Researcher: The target is a putative acetyltransferase from Serratia ficaria.

Target sequence: MNNSILFRQLDEDDADDFLAFRLSALQNAPEAFGMLYQEELARSRQDTANRLKNRLVVGAYQHDSLVGTVGFNQGETAKTRHKGYIWGLYVSDKHRGLGIGERLITELLARLDPQVVQITLSVVKENRSAISLYQRVGFTCYGEEPRALKNTDGYSDEVLMYRLI

Starting minibinder sequence: MLSKEEEEFFKKALKEAKKGKGDNKLGASLIAVLRYLRGVPGVSEEELKKREEAIGKLFKEAKDKGETAEEFLKKAAKEMKKFREEQKKKK

The two are predicted to dock like this:
């Protein structure tokens, strides 16, 4: 049985699969994302396609099924093009514990614009496994953002992390 | 029983799913069903959330089992029938 995972950049033609995967992720772990399910569902196919066209999004595939994603937004001005931030790291439940999350990060790093020398991210403080994953791939905590996300039951604090390349 | 409108929606969705191969239509099929659910009149936000979760579970199962968009859509139609039957009991 072939259990290999294929990693590739998503493009406009992946818009429906990407949106469907993000909706599934938001249902499963809504507290881990800064976007509400209804906000994501309301995005047009064209908006989603434009996001994939204009940003680096790496997907992990088992056979033809999308099982993980990670995105990167690069700074848009002359003073900020040397940096960017990671968003949307998620691996489906059945595929966790197989190193796919680490591979998504390393595959993303390999595809970055060569001028990028600094990467940041934020992660919900209670998400110990994600924090550990980021530390294993070279990220360092540099702060906390109190009340970073508003949830139905209160607020979530986030840990702020960075990596220099 | 599916309404006439529901039957026509699923007939169109199945036709579109048959044009694609493998998983490239499964995501589009999920999105189509979710958007159809949001357009059903007289459904509270709480009930809509429950319906969206039920359809999302079918999608996750379809991905886990390697089901086609057609297989997913047939299961979604059965769930739509359950939603309709539950709505009738509340009246």
């Amino acid at each position: 049985m072939n259990n290999s995972i294929l990693f590739r950049q998503l493009d406009e033609d992946d818009a429906d699969d990407f949106l469907a995967f993000r909706l599934s992720a938001l249902q499963n772990a809504p507290e881990a994302f800064g976007m509400l399910y209804q906000e994501e569902l309301a995005r047009s196919r064209q908006d989603t396609a434009n996001r994939l066209k204009n940003r680096l999004v790496v997907g992990a595939y088992q056979h033809d099924s999308l099982v993980g994603t990670v995105g990167f937004n690069q700074g848009e001005t002359a003073k900020t093009r040397h940096k960017g931030y990671i968003w949307g790291l998620y691996v489906s439940d059945k595929h966790r514990g197989l190193g796919i999350g680490e591979r998504l990060i390393t595959e993303l790093l390999a595809r970055l614009d060569p001028q990028v020398v600094q990467i940041t991210l934020s992660v919900v403080k209670e998400n110990r496994s994600a924090i550990s994953l980021y530390q294993r791939v070279g990220f360092t905590c540099y702060g906390e953002e109190p009340r970073a996300l508003k949830n139905t039951d209160g607020y979530s604090d986030e840990v702020l992390m960075y990596r220099l390349i | 029983m599916l309404s006439k409108e529901e039957e026509e929606f699923f007939k169109k969705a199945l036709k579109e799913a048959k044009k694609g191969k493998g998983d490239n239509k499964l995501g589009a099929s999920l999105i189509a069903v979710l958007r159809y659910l949001r357009g059903v009149p007289g459904v509270s936000e709480e009930e809509l959330k429950k319906r969206e979760e039920a359809i999302g579970k079918l999608f996750k199962e379809a991905k886990d089992k390697g089901e086609t968009a057609e297989e997913f859509l047939k299961k979604a139609a059965k769930e739509m029938k359950k939603f309709r039957e539950e709505q009738k009991k509340k009246k």

Modeller: Every structure and binding outcome discussed here is a computational prediction, not a measurement.

Researcher: Take E to K at position 7, in the binder's first helix, where E7 has no steady target contact. Better, worse or a tie?

Modeller: A predicted tie, so the starting design remains our baseline, the best so far. K7 makes no steady contact either. Binder K60 loses its salt bridge to target D93, apparently without cost.

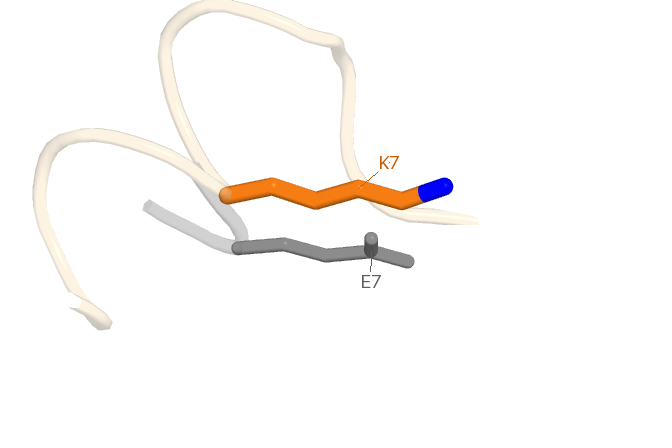
E to K at position 7, with no target residue near enough to draw; close-ups show old side chains in gray, new ones in orange and target residues in blue. Here and below, any dashes link polar atoms that lie close in one sampled model; some don't hold up in repeat predictions, and the text doesn't count them.

Researcher: Suppose we swap in L to K at position 30 and G to Y at position 56. L30 rests against target A20, and G56 grazes target Q27. An upgrade?

Modeller: No, a large predicted downgrade, with no reliable binding pose. Burying a charge or crowding the interface with a ring could each be responsible.

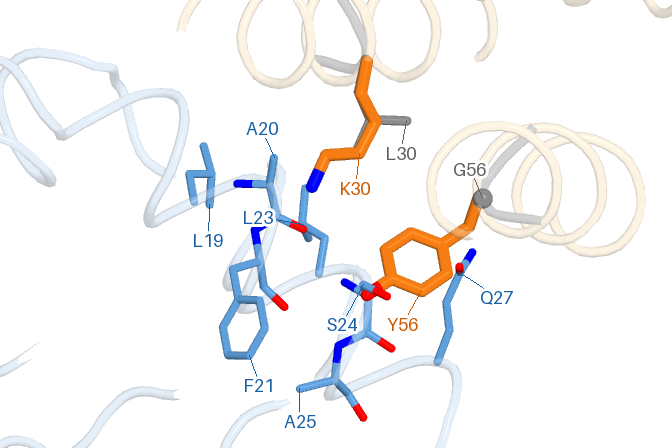
L to K at position 30 and G to Y at position 56, overlaid on the baseline pose near target A20, S24 and Q27.

Researcher: Binder L34 leans on target L41, and binder K60 pairs with target D93. Which way do L to M at position 34 and K to R at position 60 push binding?

Modeller: Predicted binding stays about level, so neither is kept. M34 touches target Y37 and L41, while R60 hydrogen-bonds to target Q27. Both preserve their side chain's general character, which may explain the tolerance.

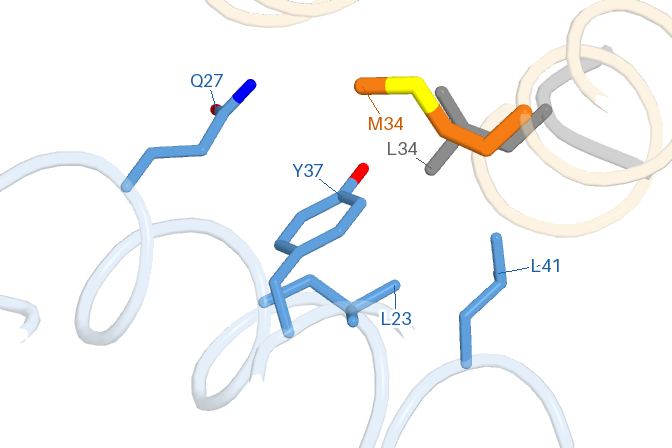
L to M at position 34, with target L23, Q27, Y37 and L41.

Researcher: Would K to Y at position 60, replacing that same partner of target D93, compromise the binder's hold?

Modeller: Yes, the predicted hold weakens. Y60 finds no steady partner. Binder K63 trades its hydrogen bond to the target's L66 backbone for a salt bridge with D17 and contact with S65, and binder R38 picks up target Y37. Since the D93 bridge disappears harmlessly in other mutants, the trouble may be fitting a rigid ring here.

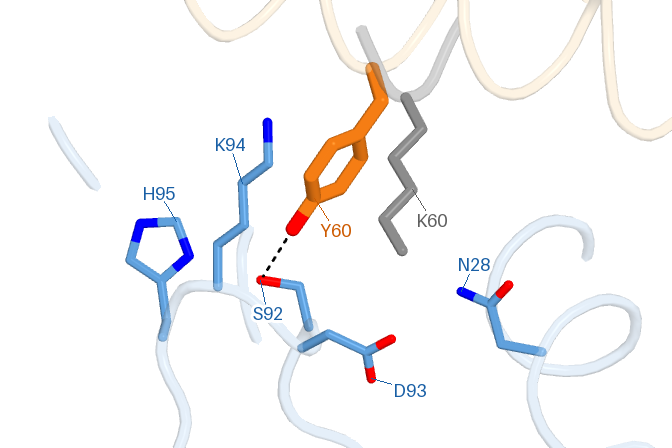
K to Y at position 60, near target N28, D93 and K94.

Researcher: Will E to K at position 52 with F to Y at position 59 engage the target more strongly? E52 touches target Y37 and hydrogen-bonds to Q38 and, through its own backbone, Q27. F59 sits against target A20.

Modeller: No, far less strongly in the prediction, which cannot place the binder with confidence. Either the charge reversal or the added hydroxyl at a nonpolar contact could be to blame.

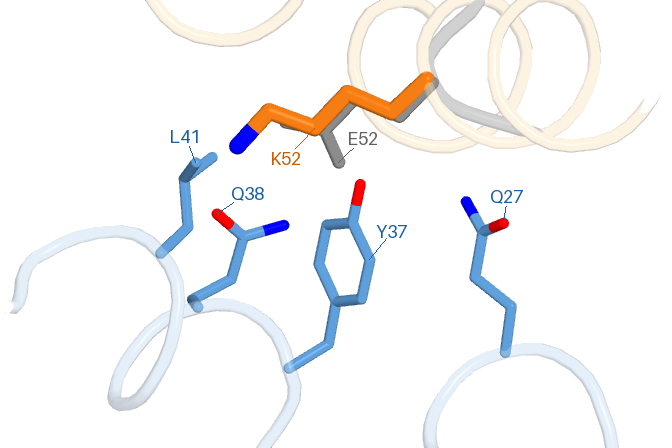
E to K at position 52, overlaid on the baseline pose beside target Q27, Y37 and Q38.

Researcher: How would you tag I to L at position 31 with E to N at position 53: better, worse or tie? I31 lies against target D16 and L19, while E53 just brushes target Q27.

Modeller: Worse, as modelled. L31 and N53 keep those same contacts, so the contacts don't explain the decline.

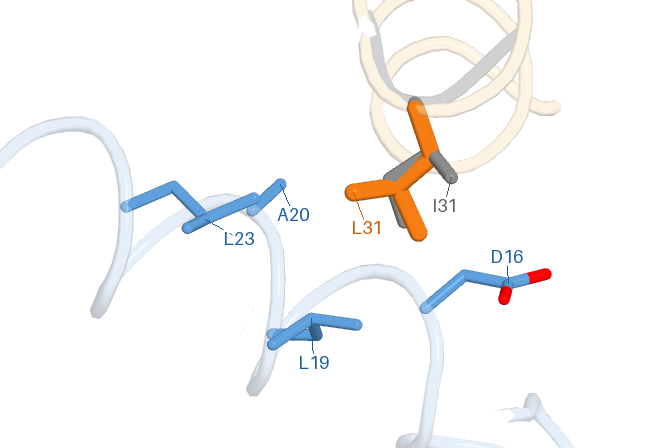
I to L at position 31, with target D16, L19, A20 and L23.

Researcher: R35, in the binder's second helix, lies along target L41 and hydrogen-bonds to the target backbone at L41 and R43. Would R to W at position 35 be an upgrade?

Modeller: No, a steep computed downgrade, without a dependable pose. Arginine's flexible chain ends in several hydrogen-bond donors suited to backbone carbonyls, an arrangement tryptophan probably cannot reproduce.

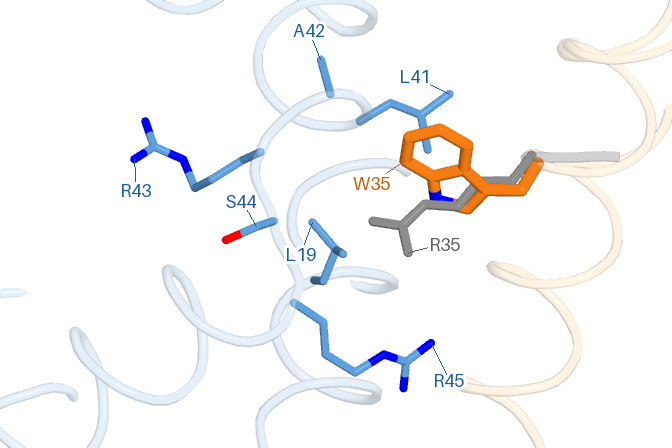
R to W at position 35, near target L41, A42 and R43.

Researcher: Binder R38 both touches and hydrogen-bonds to target Q38. In which direction does R to E at position 38 move binding?

Modeller: Sharply downward in the prediction, leaving the binder's placement uncertain. Glutamate is shorter and oppositely charged, so it may lack the reach or donor groups this spot needs.

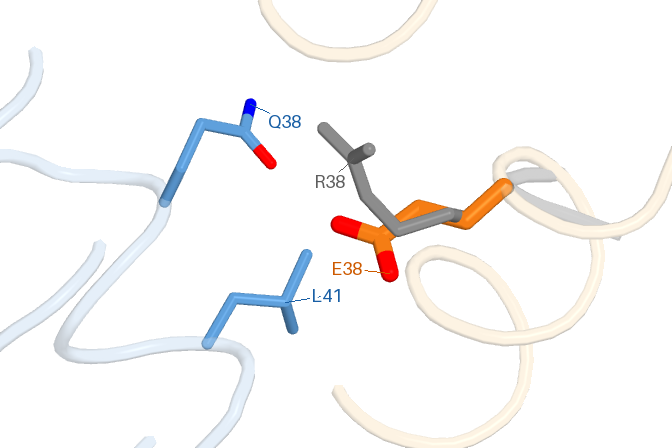
R to E at binder position 38, with target Q38 and L41.

Researcher: Would F to L at position 59, where the ring meets target A20, loosen the hold?

Modeller: Yes, the expected loss is severe, and no convincing pose emerges. Leucine is also hydrophobic, which suggests that the ring's size or flat shape matters.

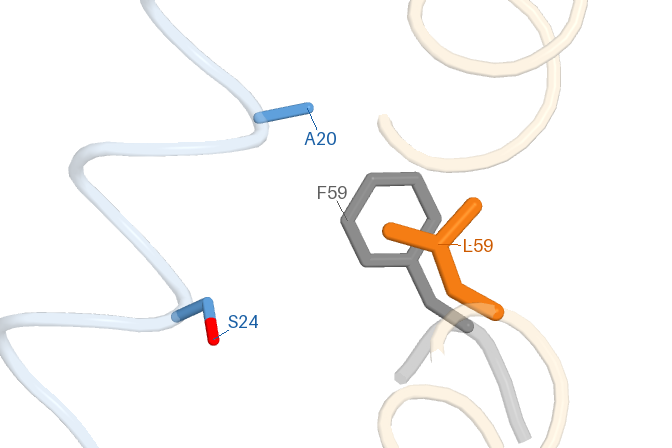
F to L at position 59, beside target A20 and S24.

Researcher: Will A to Y at position 28 plus E to H at position 52 strengthen engagement? A28 touches target D16, and E52 contacts target Q27, Y37 and Q38.

Modeller: No, modelled engagement is weaker, and the pose shifts. Y28 touches target D16, D17 and A20, hydrogen-bonding to D17, and binder K21 reaches target D64 and S65. But H52 only skims target Q38, binder L30 and I31 lose target A20 and D16 respectively, and binder R35 loses its bond to the target's L41 backbone. The new contacts seem not to repay those displaced.

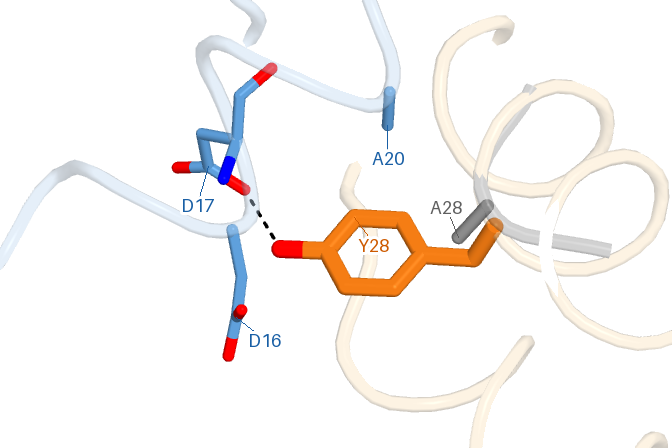
A to Y at position 28, near target D16, D17 and A20, with the old binder overlaid on the new pose.

Researcher: Sort A to P at position 28 with D to G at position 64: stronger binder, weaker binder or no change? A28 meets target D16, and binder D64 meets target K94.

Modeller: A much weaker binder by prediction, with no trustworthy pose. Both positions lie in helices, which proline and glycine tend to destabilize, so either might disturb the binder's shape.

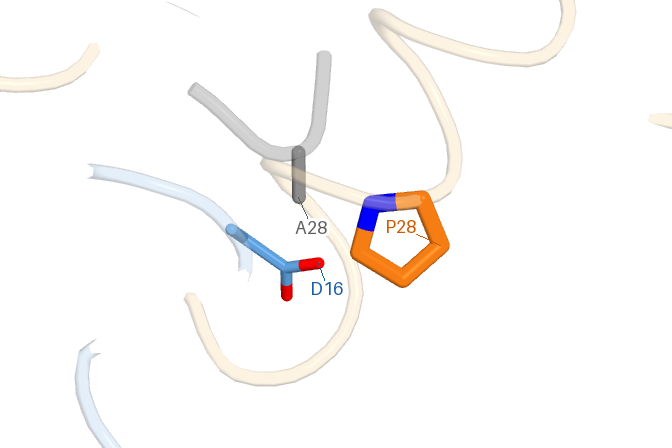
A to P at position 28, beside target D16.

Researcher: R to L at position 35 replaces the arginine bonded to the target's L41 and R43 backbone. Better, worse or tie?

Modeller: Far worse, as computed, and the binder finds no clear placement. Leucine offers nonpolar packing but no side-chain hydrogen bonds, suggesting that packing alone is insufficient here.

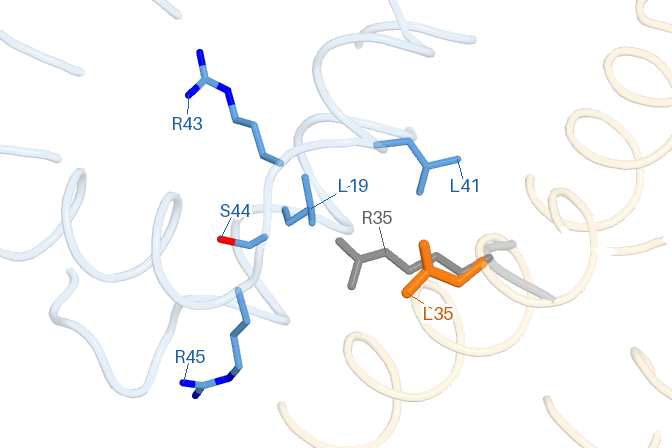
R to L at position 35, overlaid on the baseline pose near target L19, L41 and R43.

Researcher: Suppose we combine E to S at position 52 with K to Y at position 63. E52 meets target Q27, Y37 and Q38, and K63 hydrogen-bonds to the target's L66 backbone. Is that an upgrade?

Modeller: No, a major predicted downgrade, with the pose unresolved. Serine may be too short, or tyrosine may fail to replace lysine's backbone bond; this mutant cannot separate the two.

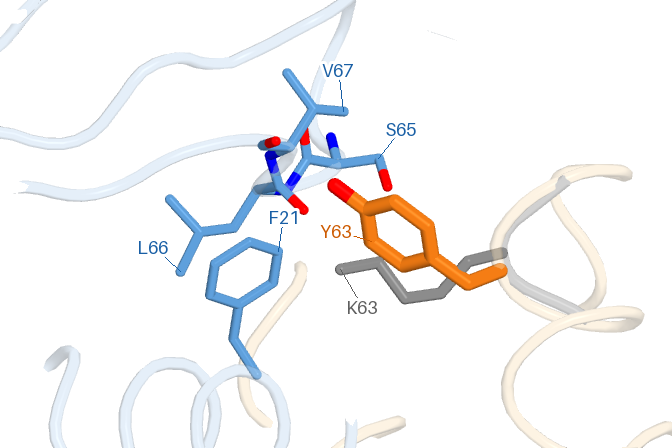
K to Y at position 63, overlaid on the baseline pose near target F21, S65 and L66.

Researcher: Where does E to N at position 52 alone send binding, given those contacts with target Q27, Y37 and Q38?

Modeller: Predicted binding falls a long way, and no pose is credible. Asparagine remains polar, so glutamate's length or charge probably matters, consistent with the poor showing of mutants carrying lysine, histidine or serine here.

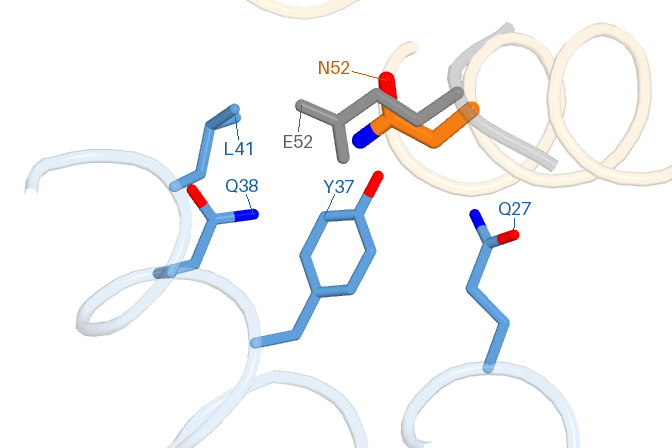
E to N at position 52, with target Q27, Y37, Q38 and L41.

Researcher: Would F to R at position 59, replacing the ring against target A20, compromise the grip?

Modeller: Yes, badly, according to a prediction that settles on no firm pose. A charged group probably suits alanine's methyl poorly, and like leucine, arginine lacks phenylalanine's ring.

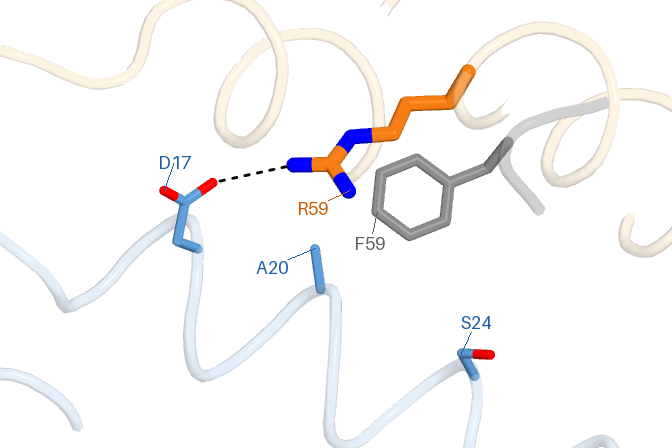
F to R at position 59, near target D17, A20 and S24.

Researcher: E53, in the binder's third helix, only grazes target Q27. Will E to Q at position 53 let the binder engage more strongly?

Modeller: Yes, more strongly in the prediction, and this mutant becomes the baseline. Q53 and binder K49 both settle against target F33, while binder K60 exchanges its bridge to target D93 for a hydrogen bond to target N28. Removing the charge while keeping the length may ease the approach to F33. The shorter asparagine makes no such contact, though it comes paired with another mutation.

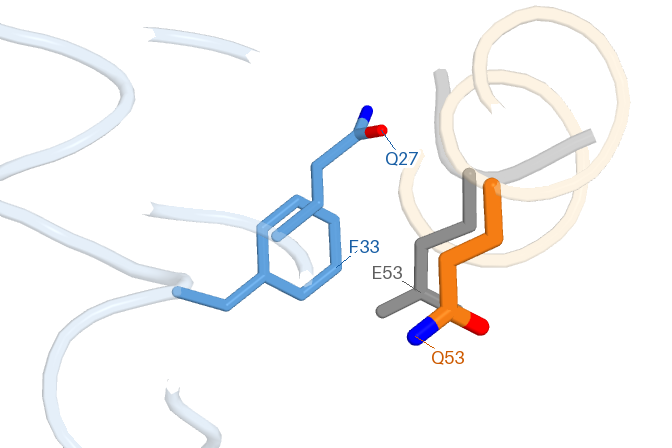
E to Q at position 53, with target Q27 and F33.

Researcher: On that baseline, take R to Q at position 35, where arginine bonds to the target's L41 and R43 backbone. Stronger, weaker or no change?

Modeller: Much weaker, as modelled, so arginine stays. Q35 still touches target L41, but the backbone bonds vanish, and binder K60 returns from target N28 to D93. Alongside tryptophan and leucine, this points to a need for arginine's reach and charged donor group.

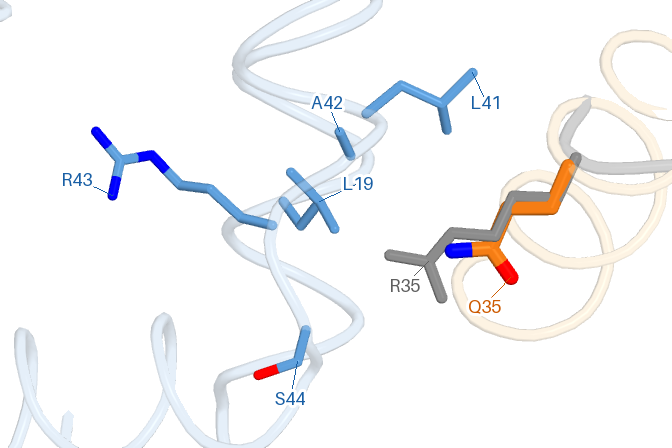
R to Q at position 35, near target L19, L41 and R43.

Researcher: What about L to F at position 30 with K to N at position 49? L30 touches target A20, and K49 now touches target F33. Better, worse or tie?

Modeller: Better by prediction, so both are kept. F30 spans target A20 and S24, N49 has no steady target contact, and binder Q53 gains a hydrogen bond to the target's Q27 backbone. The larger ring plausibly covers these small helix residues more fully, but neither mutation can be credited alone.

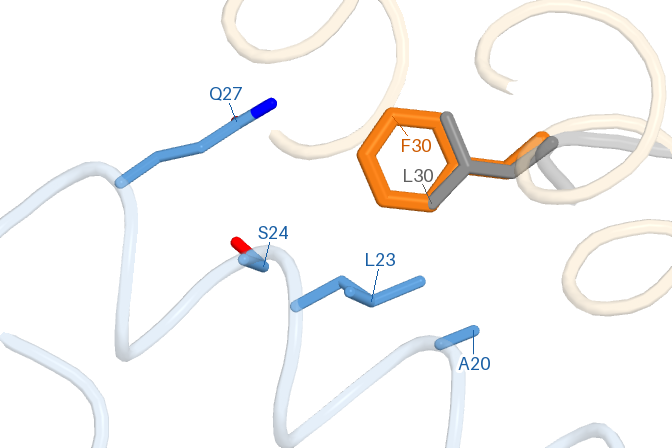
L to F at position 30, with target A20, L23, S24 and Q27.

Researcher: Which design is best overall?

Modeller: The one combining L to F at position 30, K to N at position 49 and E to Q at position 53. It is predicted to be far better than the start, with a confidently modelled interface.

Final sequence: MLSKEEEEFFKKALKEAKKGKGDNKLGASFIAVLRYLRGVPGVSEEELNKREQAIGKLFKEAKDKGETAEEFLKKAAKEMKKFREEQKKKK

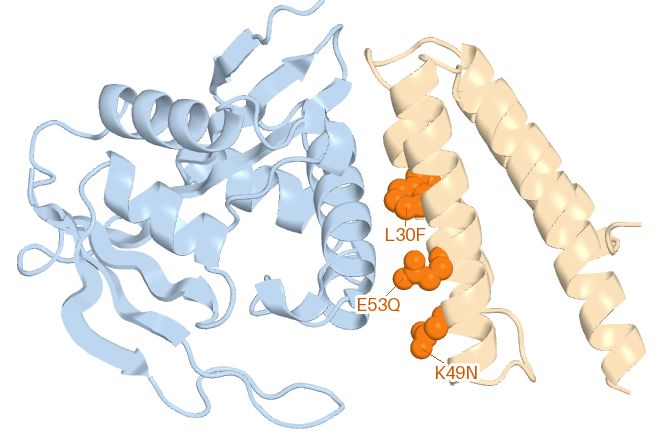
The whole final complex, with the target pale blue, the binder pale orange and side chains that differ from the start as orange spheres.

Researcher: What does this target want from a binder?

Modeller: The predictions favor nonpolar cover from the binder's second and third helices. F30 and F59 lie over target A20 and S24, I31 against target D16, L19 and A20, and L34 against target L23 and L41. Phenylalanine is strongly preferred to leucine or arginine at 59, whereas methionine appears tolerable at 34.

Around that patch, they favor long polar side chains on the binder: arginine at 35 for the target's L41 and R43 backbone, arginine at 38 against target Q38, glutamate at 52 beside target Y37, and neutral glutamine at 53 near target Q27. Binder A28, K63 and D64 meet target D16, L66 and K94 respectively, though the evidence for them, as for positions 30, 31 and 34, comes from paired mutations.

They argue against replacing binder R35 or F59, reversing the charge at 38, shortening E52 or putting tyrosine at 60, and more tentatively against a charge at 30 or helix breakers at 28 and 64. The salt bridge to target D93 looks dispensable, and extra contacts seem a poor trade when they displace the central ones.